Scientist: The starting design is a 91-residue minibinder against the glycine cleavage system H protein from Fretibacterium.

Target: MNFKADVSYTKTHEWAKKNGNVVVVGVDDYAQGALGDIVYVELPDVGATTKAGAAFGSLESTKAVSDLNAPVSGKVVKVNEALADSPDLVNSDPYGAAWMVEIEVPDDKDFEALMKVDAYKEYVKTLDH

Starting design: MTIRIILRDDPELRVLARFLREVQRRADRYARARDPERKAELRREIKALQRDRLRAANQRGASEKVIEALIKLRIELDRAMRRNESVTIVL

The predicted pose of the binder on its target:
């Protein structure tokens, strides 16, 4: 299982990377492994408002539909259109090519509340089975 | 544009008939709508109906054939709406 030190994490296995006033969001290696082969990704339209902890989209496999929960409140300013035709990128490159949305944020409060990699590793240990 | 969803006469898929009528009604409205904001709203409604139905099917342990039909509809309908192309989807 791969962790990225330069992103922050939610308890629902979304990663977030801050780039100025924009937060880039995807799902991590734990989520893609747990869900199996992703066949569809539902993402919001550009302009949608997100609320921290609330669903902004979904990941779908033959086994499950899993919510994508926003790490931060803000406004979606970019959506990765490649995932519409290539949802399997979520499995093969979750931290890179399968970035999902960019959310413009008013400040850093929501982002700074997220787990950094060491805290996230400890959290994941509590879930292992 | 025109979106037509056909459910083949398969006893295992009969459970989808009511759901597909609901999707078809909204797809017809989507195909006729000229206002971009109205089209976007209908697209979101169609996506929500499909997501909720697939989640329910998974929770109930629906057959592989039912799950595959719902996923096929999900993918083909999304593609048609993204590309503004007519489609006939056979399940």

How does it sit?

Colleague: Every structure and binding outcome here is a computed prediction, not a measurement. Binder helices 2 and 3 lie across the target's strands and loops. Their arginines pair with target Glu42, Asp45, Glu60, Asp67 and Asp85, while hydrophobic side chains meet target Val39, Thr62 and Val65. Each step edits the incumbent, the best binder so far.

Scientist: The first step is I67N, in helix 3, where Ile67 rests against target Thr62. What happens?

Colleague: The design is about as likely to bind, by the model. Asn67 finds no lasting partner, and binder Ile71 also loses Thr62, suggesting that this packing is dispensable. The incumbent stays.

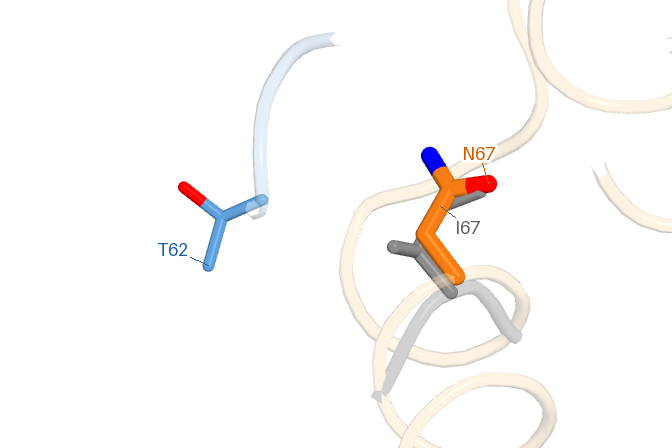
I67N beside target Thr62, with the old side chain gray, the new one orange and the target blue. The close-ups each come from a single predicted structure, whose polar contacts are dashed; some don't hold up in repeat predictions, and the text doesn't count them.

Scientist: And D78F? Asp78 lies against target Tyr40 and hydrogen-bonds to it.

Colleague: That is strongly disfavored by the calculation, and no reliable bound arrangement emerges. Phenylalanine cannot supply the hydrogen bond, and its ring may crowd the tyrosine.

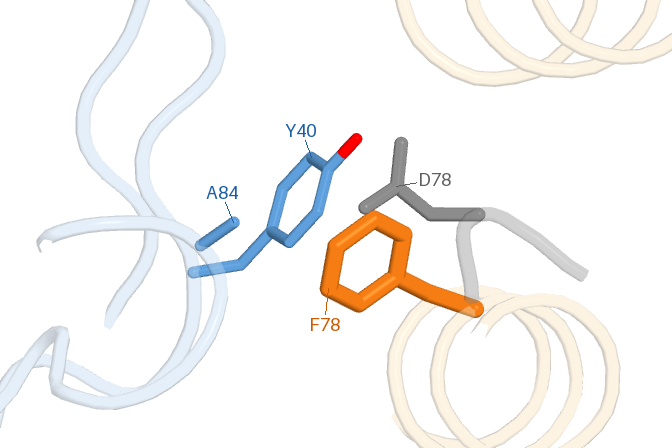
D78F with target Tyr40 and Ala84.

Scientist: Binder Arg74 also touches target Tyr40, and forms salt bridges with Glu42 and Glu60. What about R74W?

Colleague: It is expected to reduce affinity greatly, and the binder's placement becomes uncertain. A neutral ring probably leaves both glutamates without this charge partner.

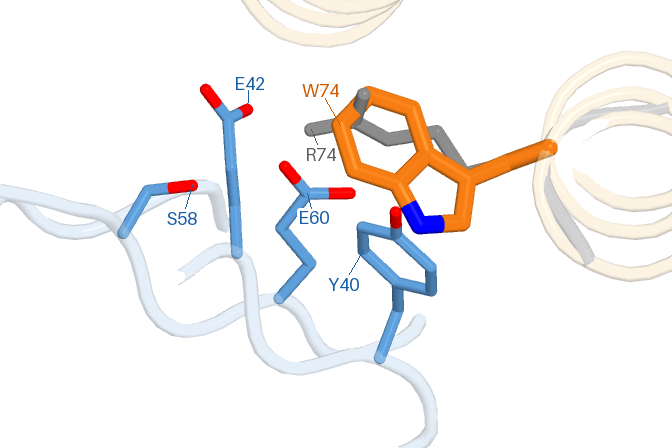
R74W overlaid on the earlier pose, with target Tyr40, Glu42 and Glu60.

Scientist: Next is I71Y/R83L. Ile71 contacts target Val39 and Thr62, while Arg83 pairs with target Asp85.

Colleague: The pair is far inferior by the score. There is no trustworthy complex to inspect, so the effect of added bulk at 71 cannot be separated from that of lost charge at 83.

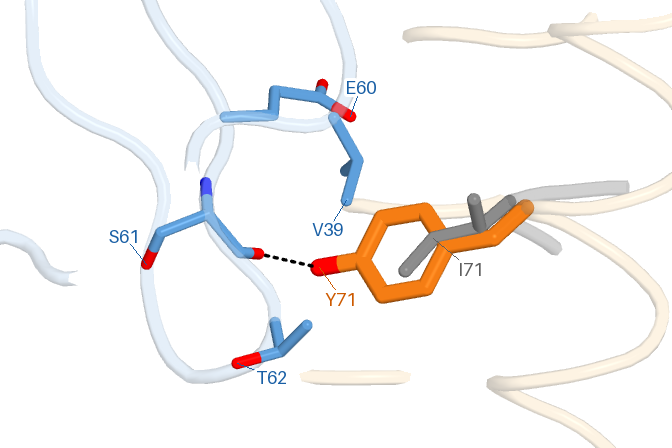
I71Y among target Val39, Glu60, Ser61 and Thr62.

Scientist: In helix 2, how does R51A/L54F fare? Arg51 bridges to target Glu42, and Leu54 sits against target Glu60 and Val65.

Colleague: By the model, it is much less likely to bind, and its docking is unresolved. Removing the salt bridge, crowding the leucine's site, or both could be responsible.

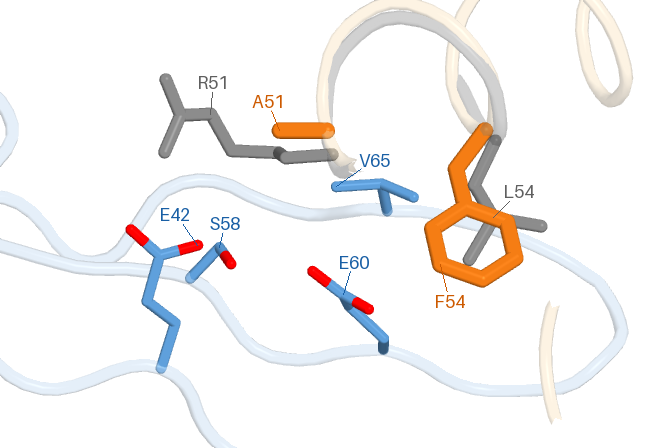
R51A/L54F overlaid on the earlier pose, with target Glu42, Glu60 and Val65.

Scientist: L54E/I75R changes that same leucine, along with Ile75, which only grazes target Val39 and Tyr40.

Colleague: The calculation heavily disfavors it and cannot place the binder with confidence. Glu54 might repel target Glu60, and Arg75 would bring charge to a largely nonpolar patch, but neither effect is isolated.

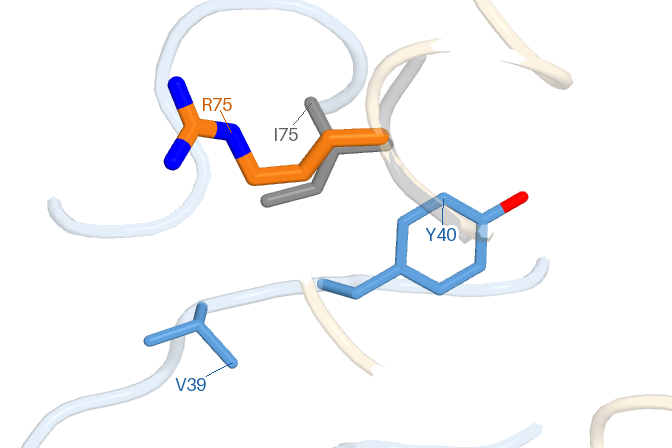
I75R overlaid on the earlier pose, with target Val39 and Tyr40.

Scientist: What about R74M, replacing the arginine that reaches target Tyr40, Glu42 and Glu60 with a flexible, neutral chain?

Colleague: A large reduction in affinity is expected, with no dependable pose. Since methionine and tryptophan both fare badly, the likely requirement is arginine's charge and hydrogen bonding. The starting design remains the incumbent.

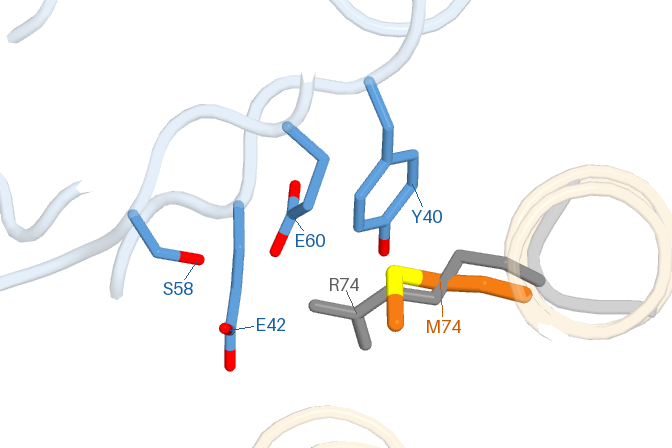
R74M with target Tyr40, Glu42 and Glu60.

Scientist: I71L exchanges the isoleucine on target Val39 and Thr62 for its isomer. Does that matter?

Colleague: It is expected to enhance affinity, and this design becomes the incumbent. Leu71 touches the same residues, so the contacts don't explain the gain. Moving the branch point outward may ease the fit.

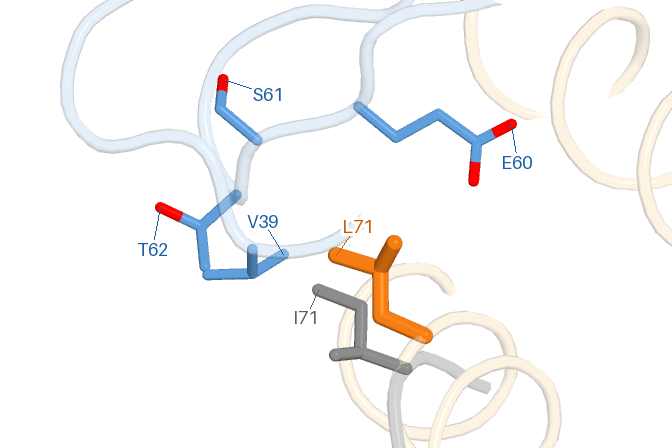
I71L among target Val39, Glu60, Ser61 and Thr62.

Scientist: Then comes I75M/R83H. Ile75 skims target Val39 and Tyr40, and Arg83 has its salt bridge to target Asp85.

Colleague: By the score, this is far inferior to the incumbent. Met75 settles against Val39, but His83 has no stable partner. The lost bridge may contribute, though the methionine could also be at fault.

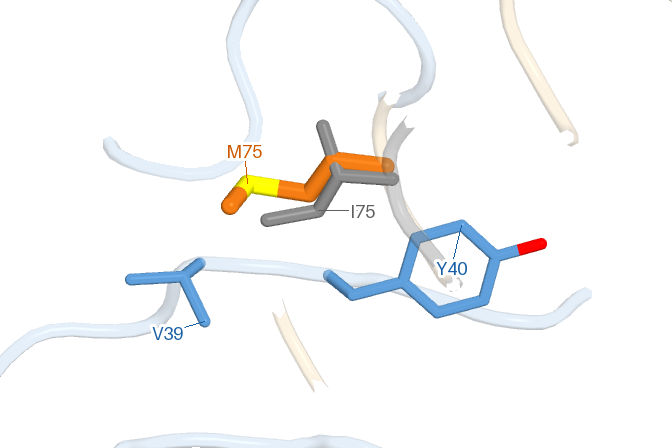
I75M beside target Val39 and Tyr40.

Scientist: And K47L? In the incumbent, Lys47 of helix 2 just brushes target Tyr40 and Glu42.

Colleague: Predicted affinity is essentially unchanged, so the edit is not kept. Leu47 leans on Glu42, but a hydrocarbon beside an acidic residue probably adds little.

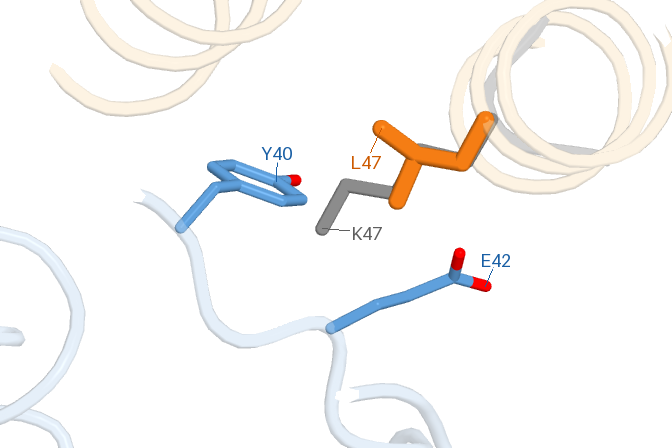
K47L beside target Tyr40 and Glu42.

Scientist: R53M/N58F is also in helix 2. Arg53 has no persistent target contact, and Asn58 lightly touches target Lys63, Ala64 and Val65.

Colleague: This design is much more likely to bind, by the model, and both edits join I71L in the incumbent. Phe58 spreads over target Thr62, Lys63, Ala64 and Val65, while Met53 stays out of steady contact. The ring's coverage of that loop and strand plausibly drives the gain, but neither edit appears alone.

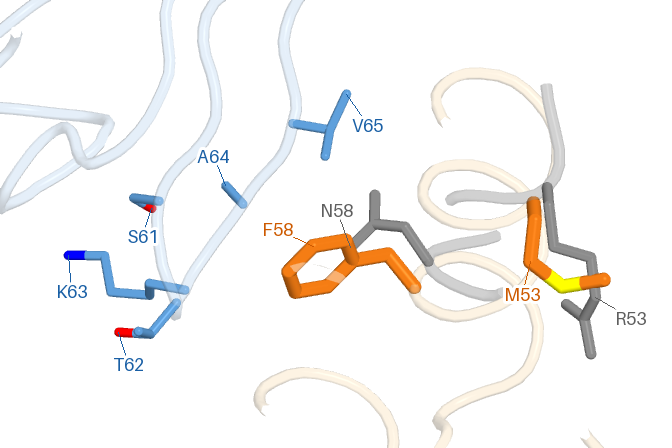
R53M/N58F with target Ser61 through Val65.

Scientist: What follows from L71F/I75V? Leu71 meets target Val39 and Thr62, and Ile75 now sits against target Val39 and Tyr40.

Colleague: It is level with the incumbent by the score and is not adopted. Phe71 reaches target Val39, Glu60 and Ser61, while Val75 hardly touches its neighbors. Binder Leu54 loses target Glu60 and Val65, and binder Ile67 loses Thr62, so gains and losses may cancel.

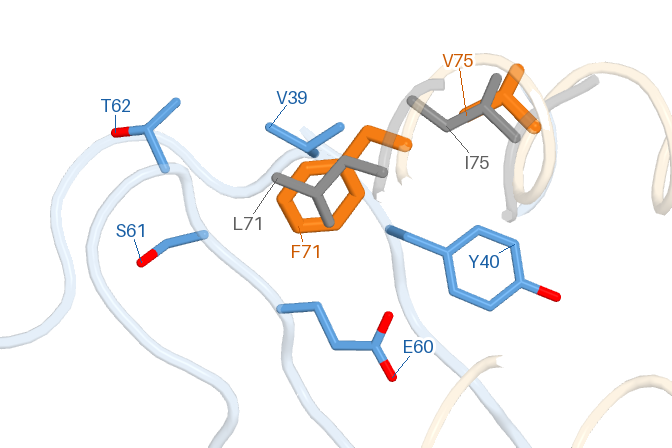
L71F/I75V with target Val39, Tyr40 and Glu60 through Thr62.

Scientist: And I75V alone, shortening the side chain on target Val39 and Tyr40?

Colleague: The calculation has no real preference, so Ile75 stays. Val75 keeps Tyr40, though it and binder Leu71 both lose their packing against Val39. The site apparently tolerates a slightly smaller side chain.

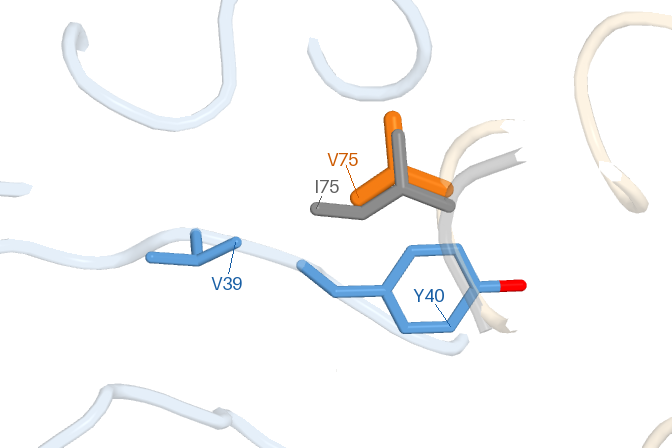
I75V beside target Val39 and Tyr40.

Scientist: I75F puts a ring in place of that same contact with target Val39 and Tyr40.

Colleague: That is disfavored by the calculation. Phe75 lies against target Asp85 and Pro87 instead. Binder Arg55 gains target Val65, but binder Asp78 loses its hydrogen bond to Tyr40, and binder Arg43 its bridge to target Asp45. The ring may be too large for the original niche and shift the interface.

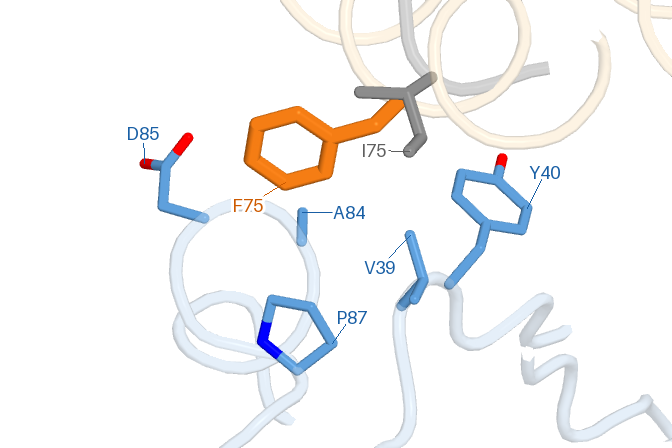
I75F with target Val39, Tyr40, Asp85 and Pro87.

Scientist: How about F58H, where Phe58 covers target Thr62 through Val65?

Colleague: Affinity is expected to stay about the same, and the incumbent stands. His58 touches target Lys63 and Ala64 and hydrogen-bonds to the Lys63 backbone, while binder Leu54 loses target Glu60 and Val65. The new bond may offset the reduced packing.

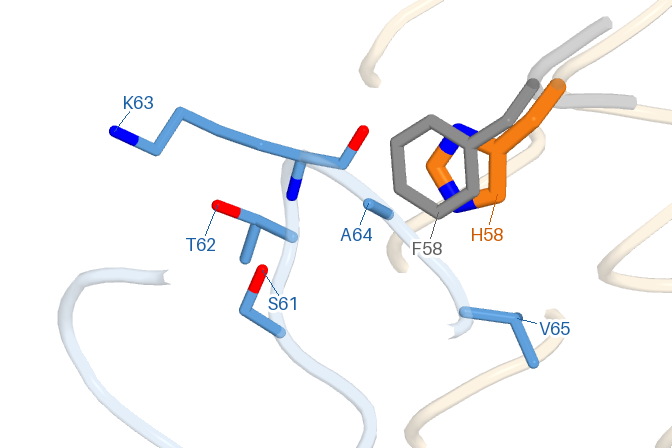
F58H with target Ser61 through Val65.

Scientist: F58Q/L71Y replaces that phenylalanine along with the leucine on target Val39 and Thr62.

Colleague: The result is less likely to bind, by the model. Gln58 touches target Ala64 and hydrogen-bonds to the backbone of Ser61, Thr62, Ala64 and Val65. Tyr71 meets target Val39, Tyr40, Glu60 and Ser61, bonding to the Ser61 backbone. Binder Arg55 gains packing and a backbone bond at target Val65, but binder Leu54 loses its packing and Ile75 loses target Val39. Perhaps the polar bonds fail to repay the cost of shedding water and hydrophobic contact.

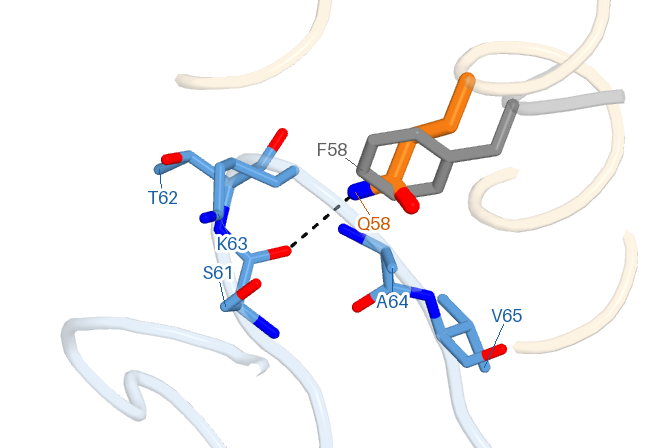
F58Q with target Ser61 through Val65.

Scientist: What of F58D/R83A, changing the ring on target Thr62 through Val65 and the arginine paired with target Asp85?

Colleague: It is expected to reduce affinity sharply. Asp58 keeps only Val65, and Ala83 makes no consistent contact. Placing a charge against the loop may be costly, as may losing the arginine; their shares are unknown.

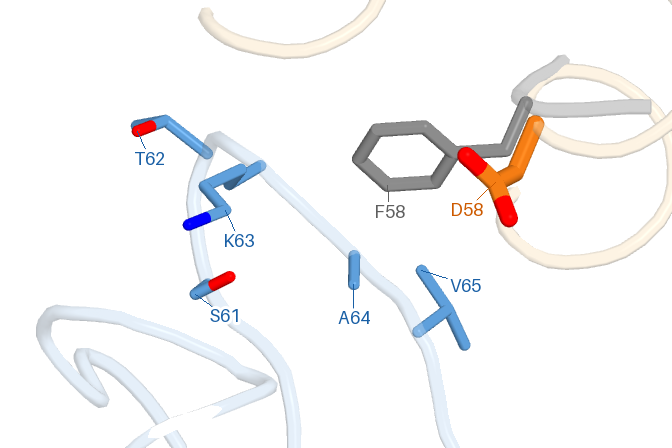
F58D with target Ser61 through Val65.

Scientist: F58L/R83K alters those same contacts, with the target loop and Asp85. How does it compare?

Colleague: It roughly ties by the score and is not carried forward. Leu58 rests on target Lys63 and Ala64, binder Arg55 gains target Val65, and binder Ile75 loses target Val39. Lys83 holds no steady contact, which suggests that its salt bridge is not essential here, and leucine seems to cover enough of the loop.

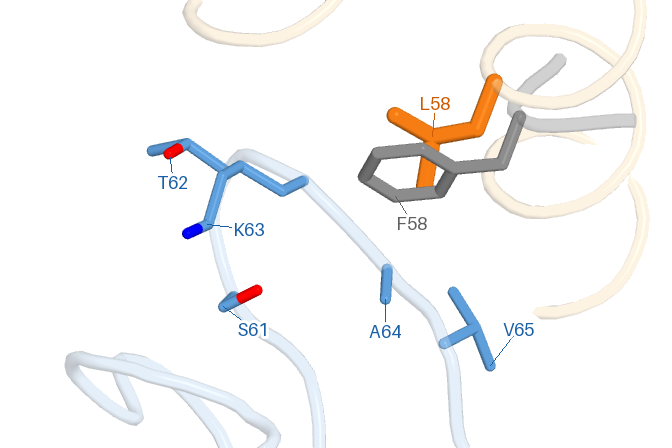
F58L with target Ser61 through Val65.

Scientist: Which design is best overall?

Colleague: The incumbent carrying R53M/N58F/I71L. It is far superior to the start by the score, with a confidently predicted interface.

Final design: MTIRIILRDDPELRVLARFLREVQRRADRYARARDPERKAELRREIKALQRDMLRAAFQRGASEKVIEALLKLRIELDRAMRRNESVTIVL

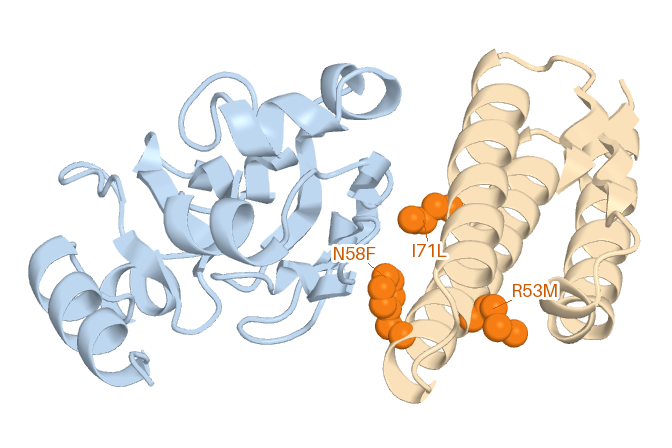
The whole complex, with the target pale blue, the binder pale orange and the R53M/N58F/I71L side chains as orange spheres.

Scientist: So what does this target want from a binder?

Colleague: The predictions favor hydrophobic packing alongside positive charges that meet the target's acidic residues. Single edits most clearly support binder Arg74, between target Glu42 and Glu60, and binder Asp78, hydrogen-bonded to target Tyr40. Binder arginines 43, 44, 51, 55, 82 and 83 add salt bridges, though none is tested alone.

For packing, they favor leucine over isoleucine at binder position 71, against target Val39 and Thr62, and a compact isoleucine or valine at 75, beside target Tyr40. At 58 they favor a side chain that covers the target loop around Lys63 and Ala64: phenylalanine, with histidine comparable, as is leucine when accompanied by R83K. Binder positions 47 and 67 appear more forgiving.

They disfavor hydrophobic replacements for Arg74, and phenylalanine at 75 or 78. Replacing Leu54 with phenylalanine or glutamate, or putting aspartate or glutamine at 58, also looks risky, although that evidence comes only from paired edits.